Researcher: The target's only tryptophan lies in the binding site, among small and greasy residues. What are we working with?

Modeller: The target is the anti-sigma factor antagonist from Crossiella, or perhaps one domain of it. The binder is a helical minibinder of 94 residues.

Target sequence: MSTSLRPVTAASPSPARDRTQDPPAPEQLLDVTAYAARPGALVLSVRGEIDLYTSPLLRELLLAQLPRAARLVVINLTEVDFLGAAGLTVLLTVRTRAQAAGTHLRVVTGAPLVRWVLSAAGLLTVLDVRPDLAHALPPAGGPPHFV

Starting design: NKEIKEDIKILKNLIDVVEKNKKLSKKQFIWIVLNIIELIGIITEEFGMSIKEYKMYREIIRELSEISDNDSDDGREEIIELLKEFLEIAEEAA

Computed backbone of the complex, before any changes:
Amino acid sequence: MSTSLRPVTAASPSPARDRTQDPPAPEQLLDVTAYAARPGALVLSVRGEIDLYTSPLLRELLLAQLPRAARLVVINLTEVDFLGAAGLTVLLTVRTRAQAAGTHLRVVTGAPLVRWVLSAAGLLTVLDVRPDLAHALPPAGGPPHFV
Amino acid sequence: NKEIKEDIKILKNLIDVVEKNKKLSKKQFIWIVLNIIELIGIITEEFGMSIKEYKMYREIIRELSEISDNDSDDGREEIIELLKEFLEIAEEAA
């Protein structure tokens, strides 16, 4: 008896989740927010995991925001939980696109582990890396100090 | 192409760090191993590895790293040997 009459099994998808199911959507694992921190300076703050799975979304979000930058774009990794090699490739792509538009790119690492992985990858001589936003942004425009 | 050659150069840098630095913290070791696996996935994606296969490998390595934390450092040496084998495959494919 052939049962090929049911190519789509009548059984509904399993209600119990297991390890063979698809991972959460990248939008649940990665978030990017953008704001103009200074005249001509755009900050793109990244939160979550940057890896092979989420990096296509990161690329899309960063490149979509890049035209808003003028002289400076700062990619802020302070709230990043993991920085994978696919993310390093995205940072290099954004740097190339920023250079073509006359925009300087800076990367804020926050945690020492993020800076360390950039160093291990040989990228500290390629990316303009800063420890925090205070070192990445021009001053907020206080009065000049008189000697 | 140039992007694959750049990725292989980064991969060589990371493996060199793991081989030459026997005093990596557990977090440094986990992060760098995951980065190496990710680069292998990037390089082999042009040769057929799926994102689901990458997620499976990443979870296996994460679990192995936790086991290494509970035992001797023999687990680290086995992971490094596997990464060297992956590097040779990636270099031959490029």

Modeller: That tryptophan is W116. In the starting model, the binder's L24, Q28, W31 and I32 pack around it. Binder helix 1 lies along the target's A120 and A121, while helix 2 crosses the loop from F82 to G84 and reaches D51 and L52. All of this, poses and outcomes alike, is computed by a structure prediction model, not measured, and real binding may differ.

Researcher: The starting design is the first parent. What does N35D/E38F/I42L/E63D do, with three substitutions on helix 2 and one on helix 3?

Modeller: It scores far below the parent, and the model finds no dependable placement. In the parent, the side chains of N35 and E38 hydrogen-bond to target backbone, N35 at L83 and A85, E38 at L52, A85 and A86. I42 packs on L52, A85 and A86; E63 has no steady contact. Phenylalanine is non-polar and cannot replace E38's hydrogen bonds, which may contribute. The parent stays.

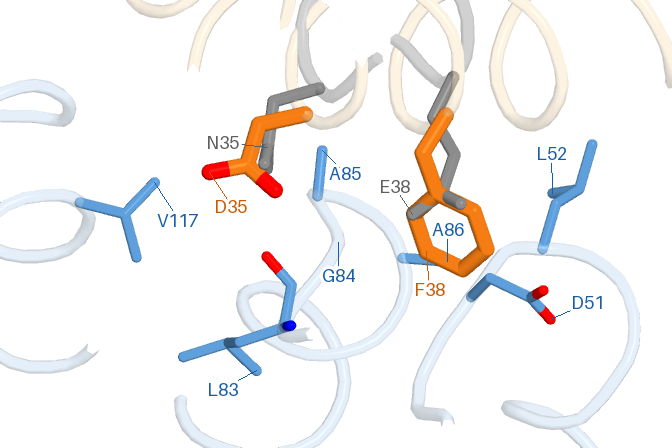
Binder substitutions E38F and N35D near target D51, L52 and L83 to A86, with the old side chains gray, the new ones orange and the target blue. Only one of the repeated predictions is pictured each time, with dashes for its possible hydrogen bonds; the discussion ignores those that don't recur across predictions.

Researcher: Next is L34Y/E38W/L39T/I42T, all on helix 2.

Modeller: This candidate is also predicted to impair binding by a large margin, again without a trustworthy pose. Before the change, L34 packs on the target's F82, L39 on A85, and I42 on L52, A85 and A86. E38 makes its backbone hydrogen bonds, though its charge sits near that of D51. Tryptophan is much bulkier than glutamate and has no negative charge, so it is probably a poor stand-in. The four effects cannot be separated, and the parent is unchanged.

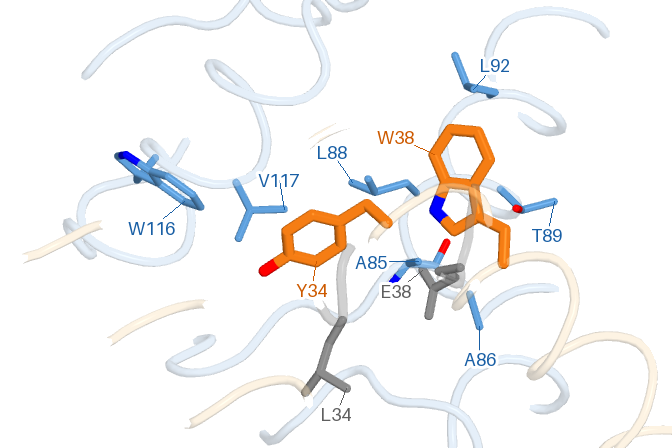
Binder substitutions E38W and L34Y, with target residues including A85, A86, L88 and W116.

Researcher: And L14Y/Q28W/L34F/E63K, which puts aromatics on helices 1 and 2 and a lysine on helix 3?

Modeller: Far below the parent once more, with no reliable placement. L14 had packed on the target's A120 and A121, Q28 on W116 and L34 on F82, while E63 touched nothing steadily. Three larger side chains at once may be more bulk than the interface can take, but no single one can be blamed. The starting design remains the parent.

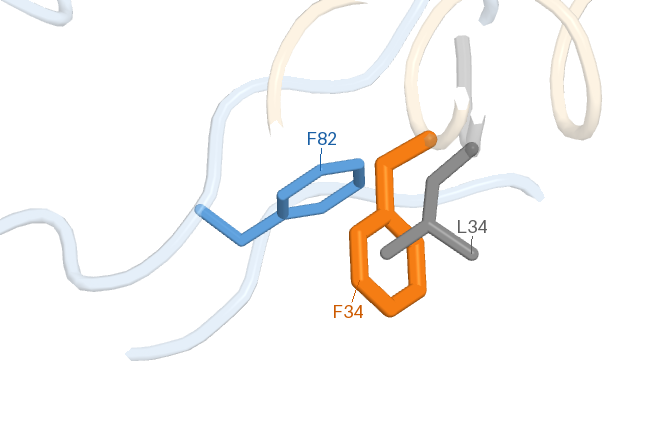
Binder substitution L34F beside target F82, with the variant laid onto the earlier pose.

Researcher: What about D7E/I10Y/L14E on helix 1 with R58K on helix 3?

Modeller: Binding is predicted to be greatly impaired, and the pose is lost. In the parent, I10 packs on A121, L14 on A120 and A121, and D7 only grazes T89. R58 forms a salt bridge with D51 and packs on F82. Lysine keeps the positive charge, so a likelier problem is L14E, which sets a charge against two alanines. That is an inference from a mixed set, and nothing is carried forward.

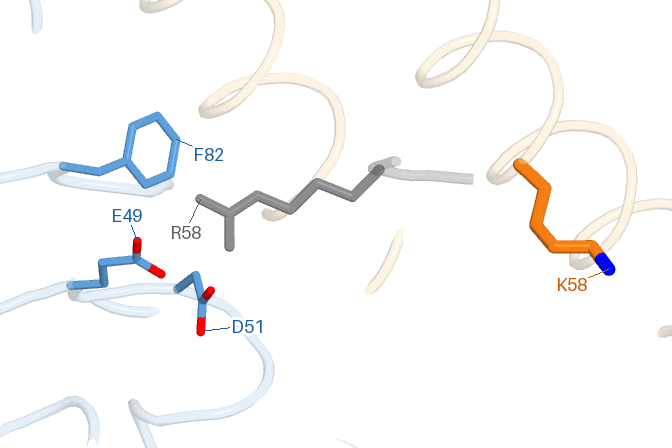
Binder substitution R58K near target E49, D51 and F82, with the variant laid onto the earlier pose.

Researcher: Now L14F/W31V/M49E/E78K, spread from helix 1 to helix 4.

Modeller: This one is predicted to improve binding, and it becomes the new parent with all four substitutions. F14 keeps A120 and A121 and adds the target's L88. V31 holds only L113, where W31 had also packed on D81, F82, L83, V114 and V117. Positions 49 and 78 make no steady contact before or after. The pose shifts, V17 gains W116, and E38 no longer sits close to D51 as a like charge. The smaller valine may allow that shift, but the credit cannot be divided.

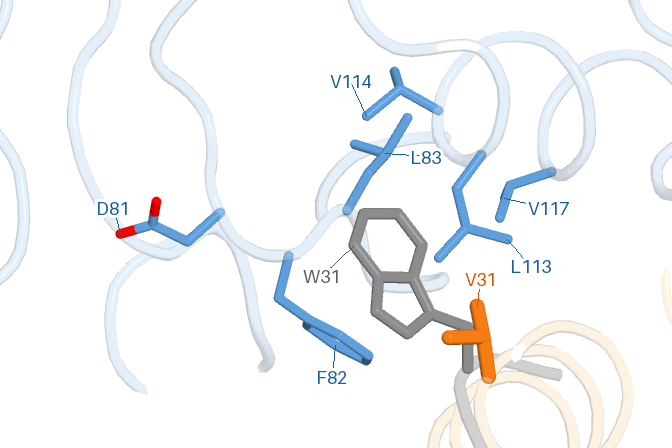
Binder substitution W31V among target D81, F82, L83, L113, V114 and V117.

Researcher: From that parent, F14S/V17F/L24Y/L39E?

Modeller: It scores far below the parent, with no settled pose. F14 had packed on L88, A120 and A121, V17 on W116 and A120, L24 on W116, and L39 on A85. Serine is small and polar, so it probably cannot fill phenylalanine's place; a bulkier residue 17 and a charged residue 39 arrive in the same candidate. The parent holds.

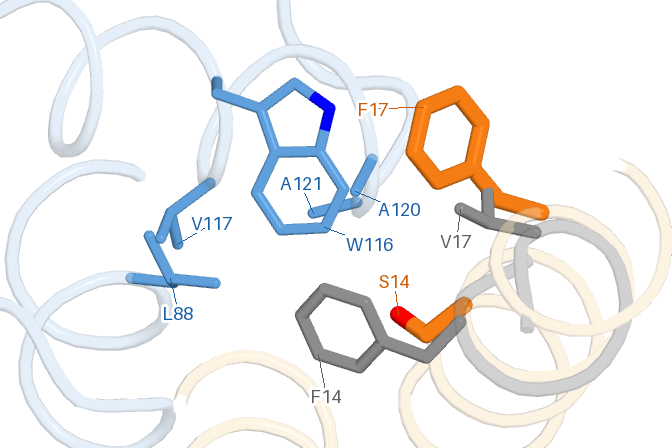
Binder substitutions F14S and V17F near target L88, W116, V117, A120 and A121, with the variant laid onto the earlier pose.

Researcher: N13A/V17L/E38D/I42S touches both main helices. How does it fare?

Modeller: It is predicted to impair binding severely, and no convincing arrangement emerges. The side chain of N13 had hydrogen-bonded to the backbone of the target's A121, and E38 to that of L52, A85 and A86. V17 packed on W116 and A120, and I42 on L52, A85 and A86. Alanine cannot make N13's side-chain hydrogen bond, a plausible part of the loss. The parent does not change.

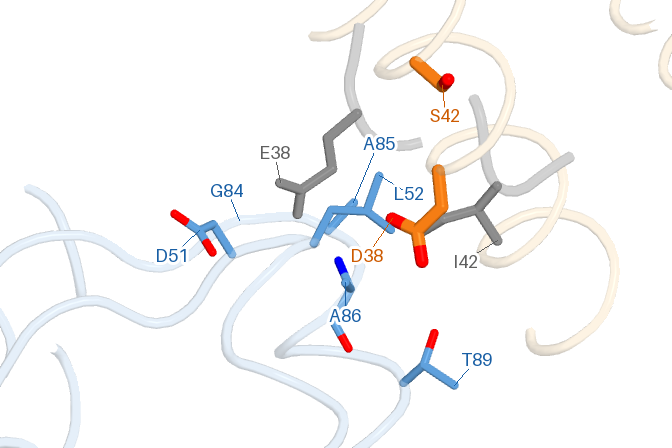
Binder substitutions E38D and I42S, with target D51, L52, G84, A85, A86 and T89.

Researcher: Q28E/E38D is a smaller set, both on helix 2.

Modeller: The drop is still large, but here the pose can be read. E28 stays packed on W116. D38 is left just brushing A85, having lost the hydrogen bonds to L52, A85 and A86 and the packing on D51, L52 and G84. L34 also lets go of F82, and I42 of L52, while I32 gains V117 and A120. Aspartate carries the same charge as glutamate but is shorter, so reach is the likely issue. The parent stays.

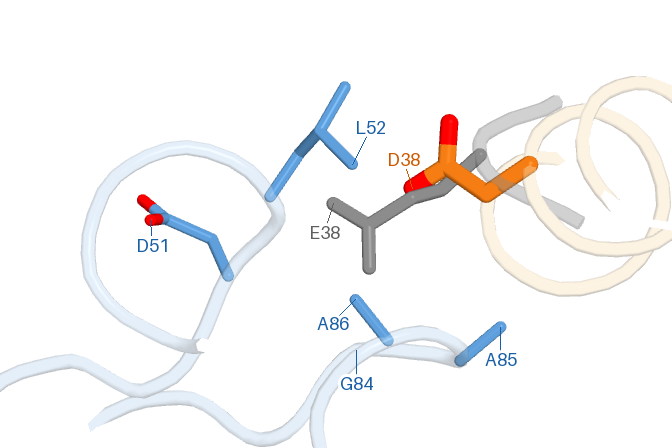
Binder substitution E38D beside target D51, L52, G84, A85 and A86.

Researcher: What of F14Y/F29L, one on helix 1 and one on helix 2?

Modeller: It scores above the parent and replaces it, so Y14 and L29 are carried forward. Y14 keeps A120 and A121 but gives up L88; position 29 has no steady contact either way. Elsewhere K27 gains L113, and V31 gains F82 and W116, while E38 and I42 stop packing on A85. Tyrosine is still aromatic, which may be why the site accepts it, but the contacts do not fully explain the gain.

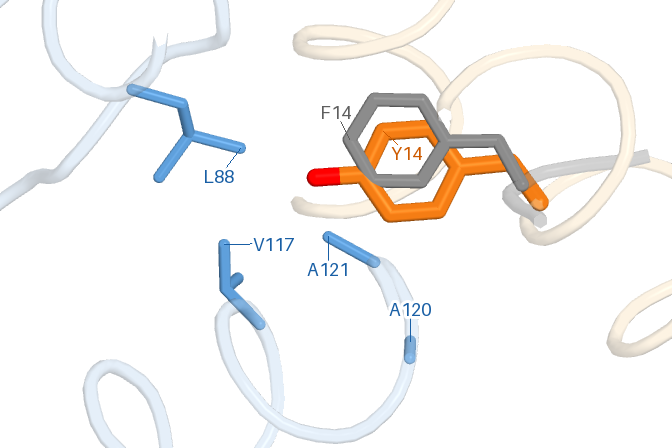
Binder substitution F14Y near target L88, V117, A120 and A121, with the old binder laid onto the new pose.

Researcher: Against this parent, D7N/N13L/Q28I/L39Y?

Modeller: Far below it, and the model cannot place the binder with confidence. D7 had hydrogen-bonded to the target's T89 and N13 to the backbone of A121, with Q28 packed on W116 and L39 on A85. Leucine has no polar group to replace N13's hydrogen bond, which may matter, though four changes came together. The parent is kept.

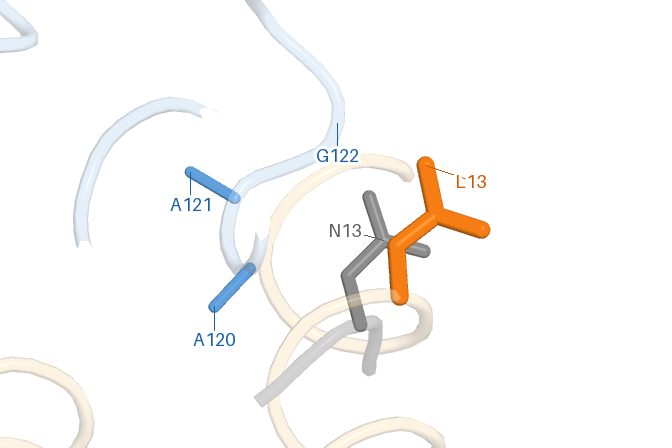
Binder substitution N13L at target A120, A121 and G122, with the variant laid onto the earlier pose.

Researcher: L64V/S65K/S68P/D69E falls entirely on helix 3. What happens there?

Modeller: It is predicted to impair binding, plainly but less drastically than many others. K65 gains salt bridges with the target's E49 and D81, where S65 had only skimmed L5. The other three positions have no steady contact before or after. The pose shifts: Y14 picks up a hydrogen bond to the backbone of V117, but I10 loses L88, and V17 and V31 both lose W116. Proline tends to disrupt helices, so S68P may be involved. The parent remains.

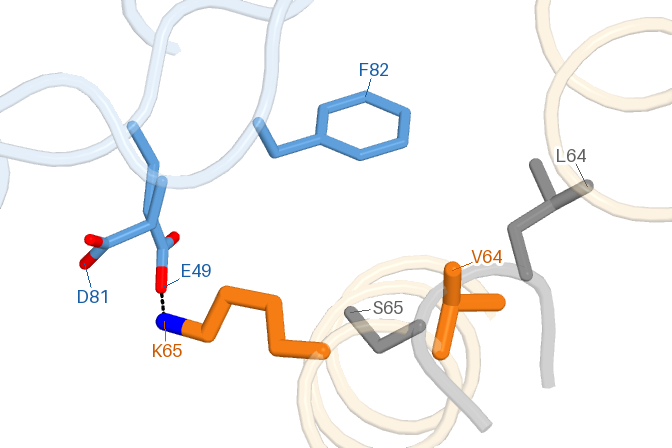
Binder substitutions S65K and L64V near target E49, D81 and F82, with the old binder laid onto the new pose.

Researcher: And Y14F/L34K?

Modeller: It scores level with the parent, which is therefore retained. F14 packs on A120 and A121 just as Y14 does. K34 keeps F82 but loses L5, and K27 lets go of L113. Phenylalanine and tyrosine are both aromatic and similar in size, which fits the small effect.

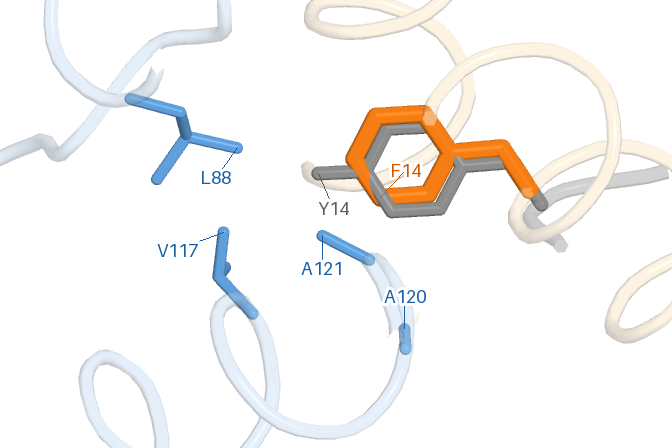
Binder substitution Y14F against target L88, V117, A120 and A121.

Researcher: E3Q/Y14S changes helix 1 alone.

Modeller: Binding is predicted to be strongly impaired, with no stable pose. E3 had formed a salt bridge with the target's R59, and Y14 had packed on A120 and A121. Glutamine is neutral and cannot keep that salt bridge; serine also gives up the aromatic ring. Either could be at fault, and the parent stands.

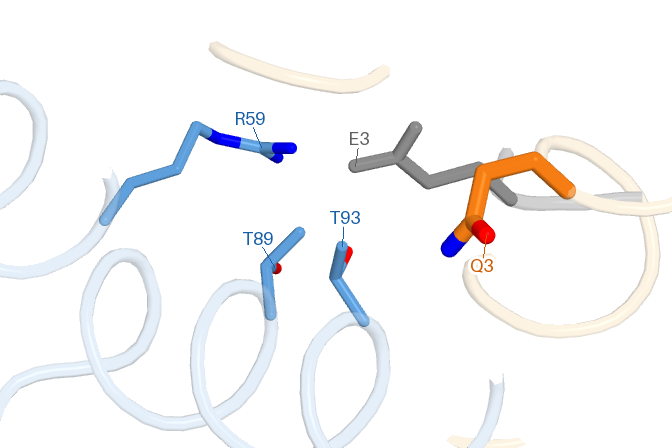
Binder substitution E3Q near target R59, T89 and T93, with the variant laid onto the earlier pose.

Researcher: Then E6V/L24F/Q28M/N35I?

Modeller: This scores far below the parent, and its placement is unreliable. E6 had packed on L92, L24 and Q28 on W116, and N35 on G84 with side-chain hydrogen bonds to the backbone of L83 and A85. Isoleucine cannot form those bonds, a reasonable suspect among four. No change is kept.

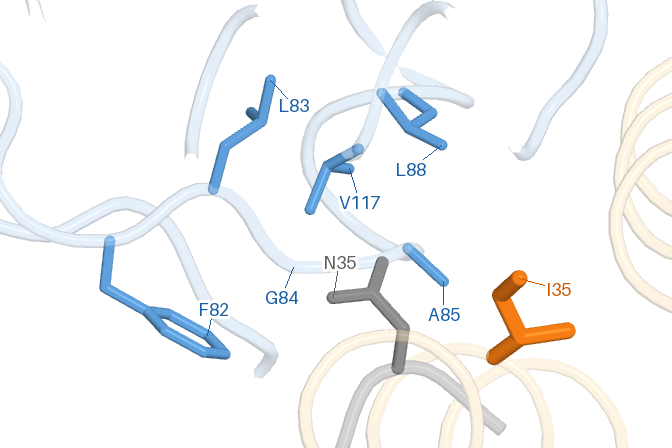
Binder substitution N35I near target F82 to A85, L88 and V117, with the variant laid onto the earlier pose.

Researcher: I30S/E38T, both on helix 2?

Modeller: Another large predicted loss, this time with a readable pose. Position 30 has no steady contact in either version. T38 packs on A85 but loses E38's hydrogen bonds to L52, A85 and A86 and its packing on D51, L52 and G84; I42 loses L52 too. Threonine is shorter and uncharged, which probably explains much of this. The parent is unchanged.

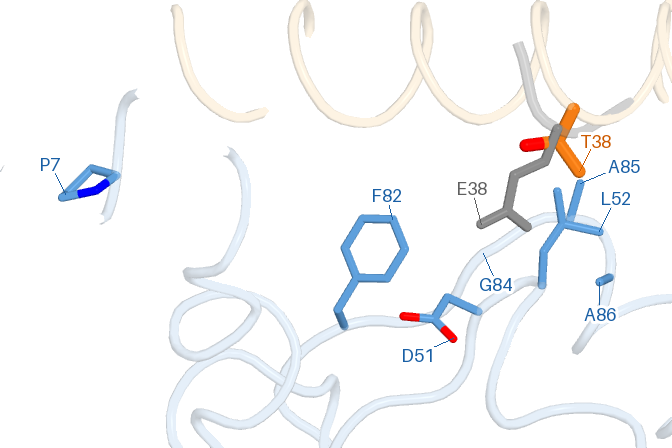
Binder substitution E38T, with target residues including D51, L52, G84, A85 and A86.

Researcher: N35W/L39M?

Modeller: Far below the parent, with the pose lost. N35 had bonded to the backbone of L83 and A85 and packed on G84, while L39 packed on A85. Tryptophan is far larger than asparagine and may not fit beside G84. L39M is not tested separately, and the parent stays.

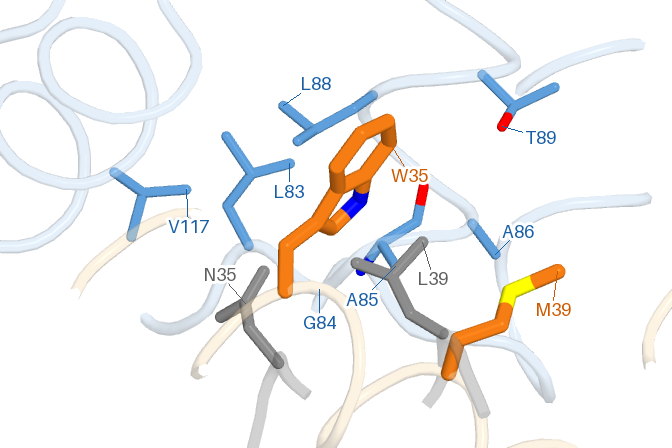
Binder substitutions N35W and L39M, with target residues including L83, G84, A85 and A86.

Researcher: And Y14N/E38Y?

Modeller: It is predicted to impair binding heavily, and no credible pose results. Y14's packing on A120 and A121 and E38's hydrogen bonds to L52, A85 and A86 are both put at risk. Asparagine is smaller and more polar than tyrosine, and tyrosine lacks glutamate's charge, so either change could hurt. Neither is adopted.

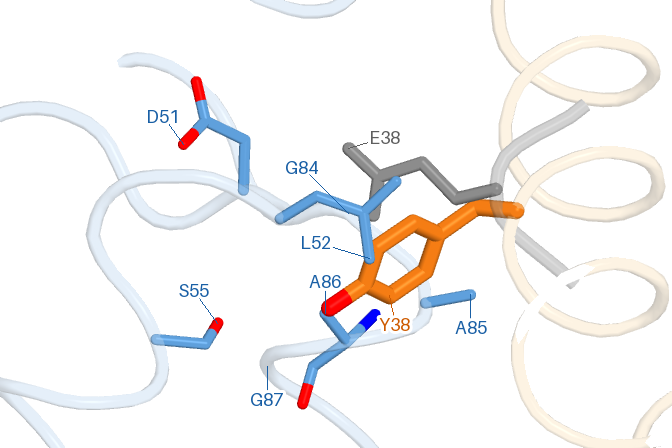
Binder substitution E38Y near target D51, L52, S55 and G84 to G87, with the variant laid onto the earlier pose.

Researcher: Which design ends up best?

Modeller: The parent set by F14Y/F29L. Relative to the start it carries L14Y, F29L, W31V, M49E and E78K, and it scores far above it.

Final design: NKEIKEDIKILKNYIDVVEKNKKLSKKQLIVIVLNIIELIGIITEEFGESIKEYKMYREIIRELSEISDNDSDDGREKIIELLKEFLEIAEEAA

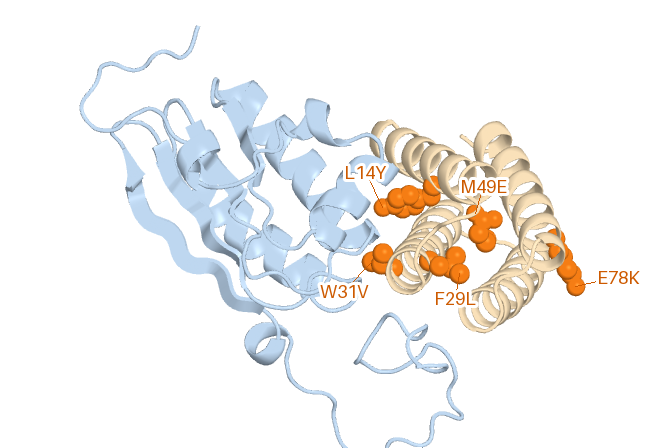
The whole final complex, with the target pale blue, the binder pale orange and the side chains that differ from the start as orange spheres.

Researcher: So what does this target want from a binder?

Modeller: The predictions favor a glutamate at position 38, hydrogen-bonded to the backbone of the target's L52, A85 and A86. Phenylalanine, tryptophan, tyrosine, threonine and aspartate all go with large losses, and the readable poses for aspartate and threonine show those bonds gone. N35 and N13 look similar: polar side chains bonded to target backbone, with no replacement that succeeds, though always in mixed sets.

At position 14, facing A120 and A121, an aromatic suits best. Tyrosine and phenylalanine score alike in the later parent, whereas glutamate, serine and asparagine appear only in failures. An aromatic is not enough by itself, since L14Y also sits in a failed early set.

Around W116, the predictions favor keeping L24, V17 and Q28, and valine at 31 belongs to the set that improved. Greasy L39 and I42 are also best left alone, though no candidate isolates them. At the edge, E3 pairs with R59, and its one replacement fails alongside Y14S. New charge pairs on helix 3 are no sure gain: K65 finds two partners, yet its candidate scores lower.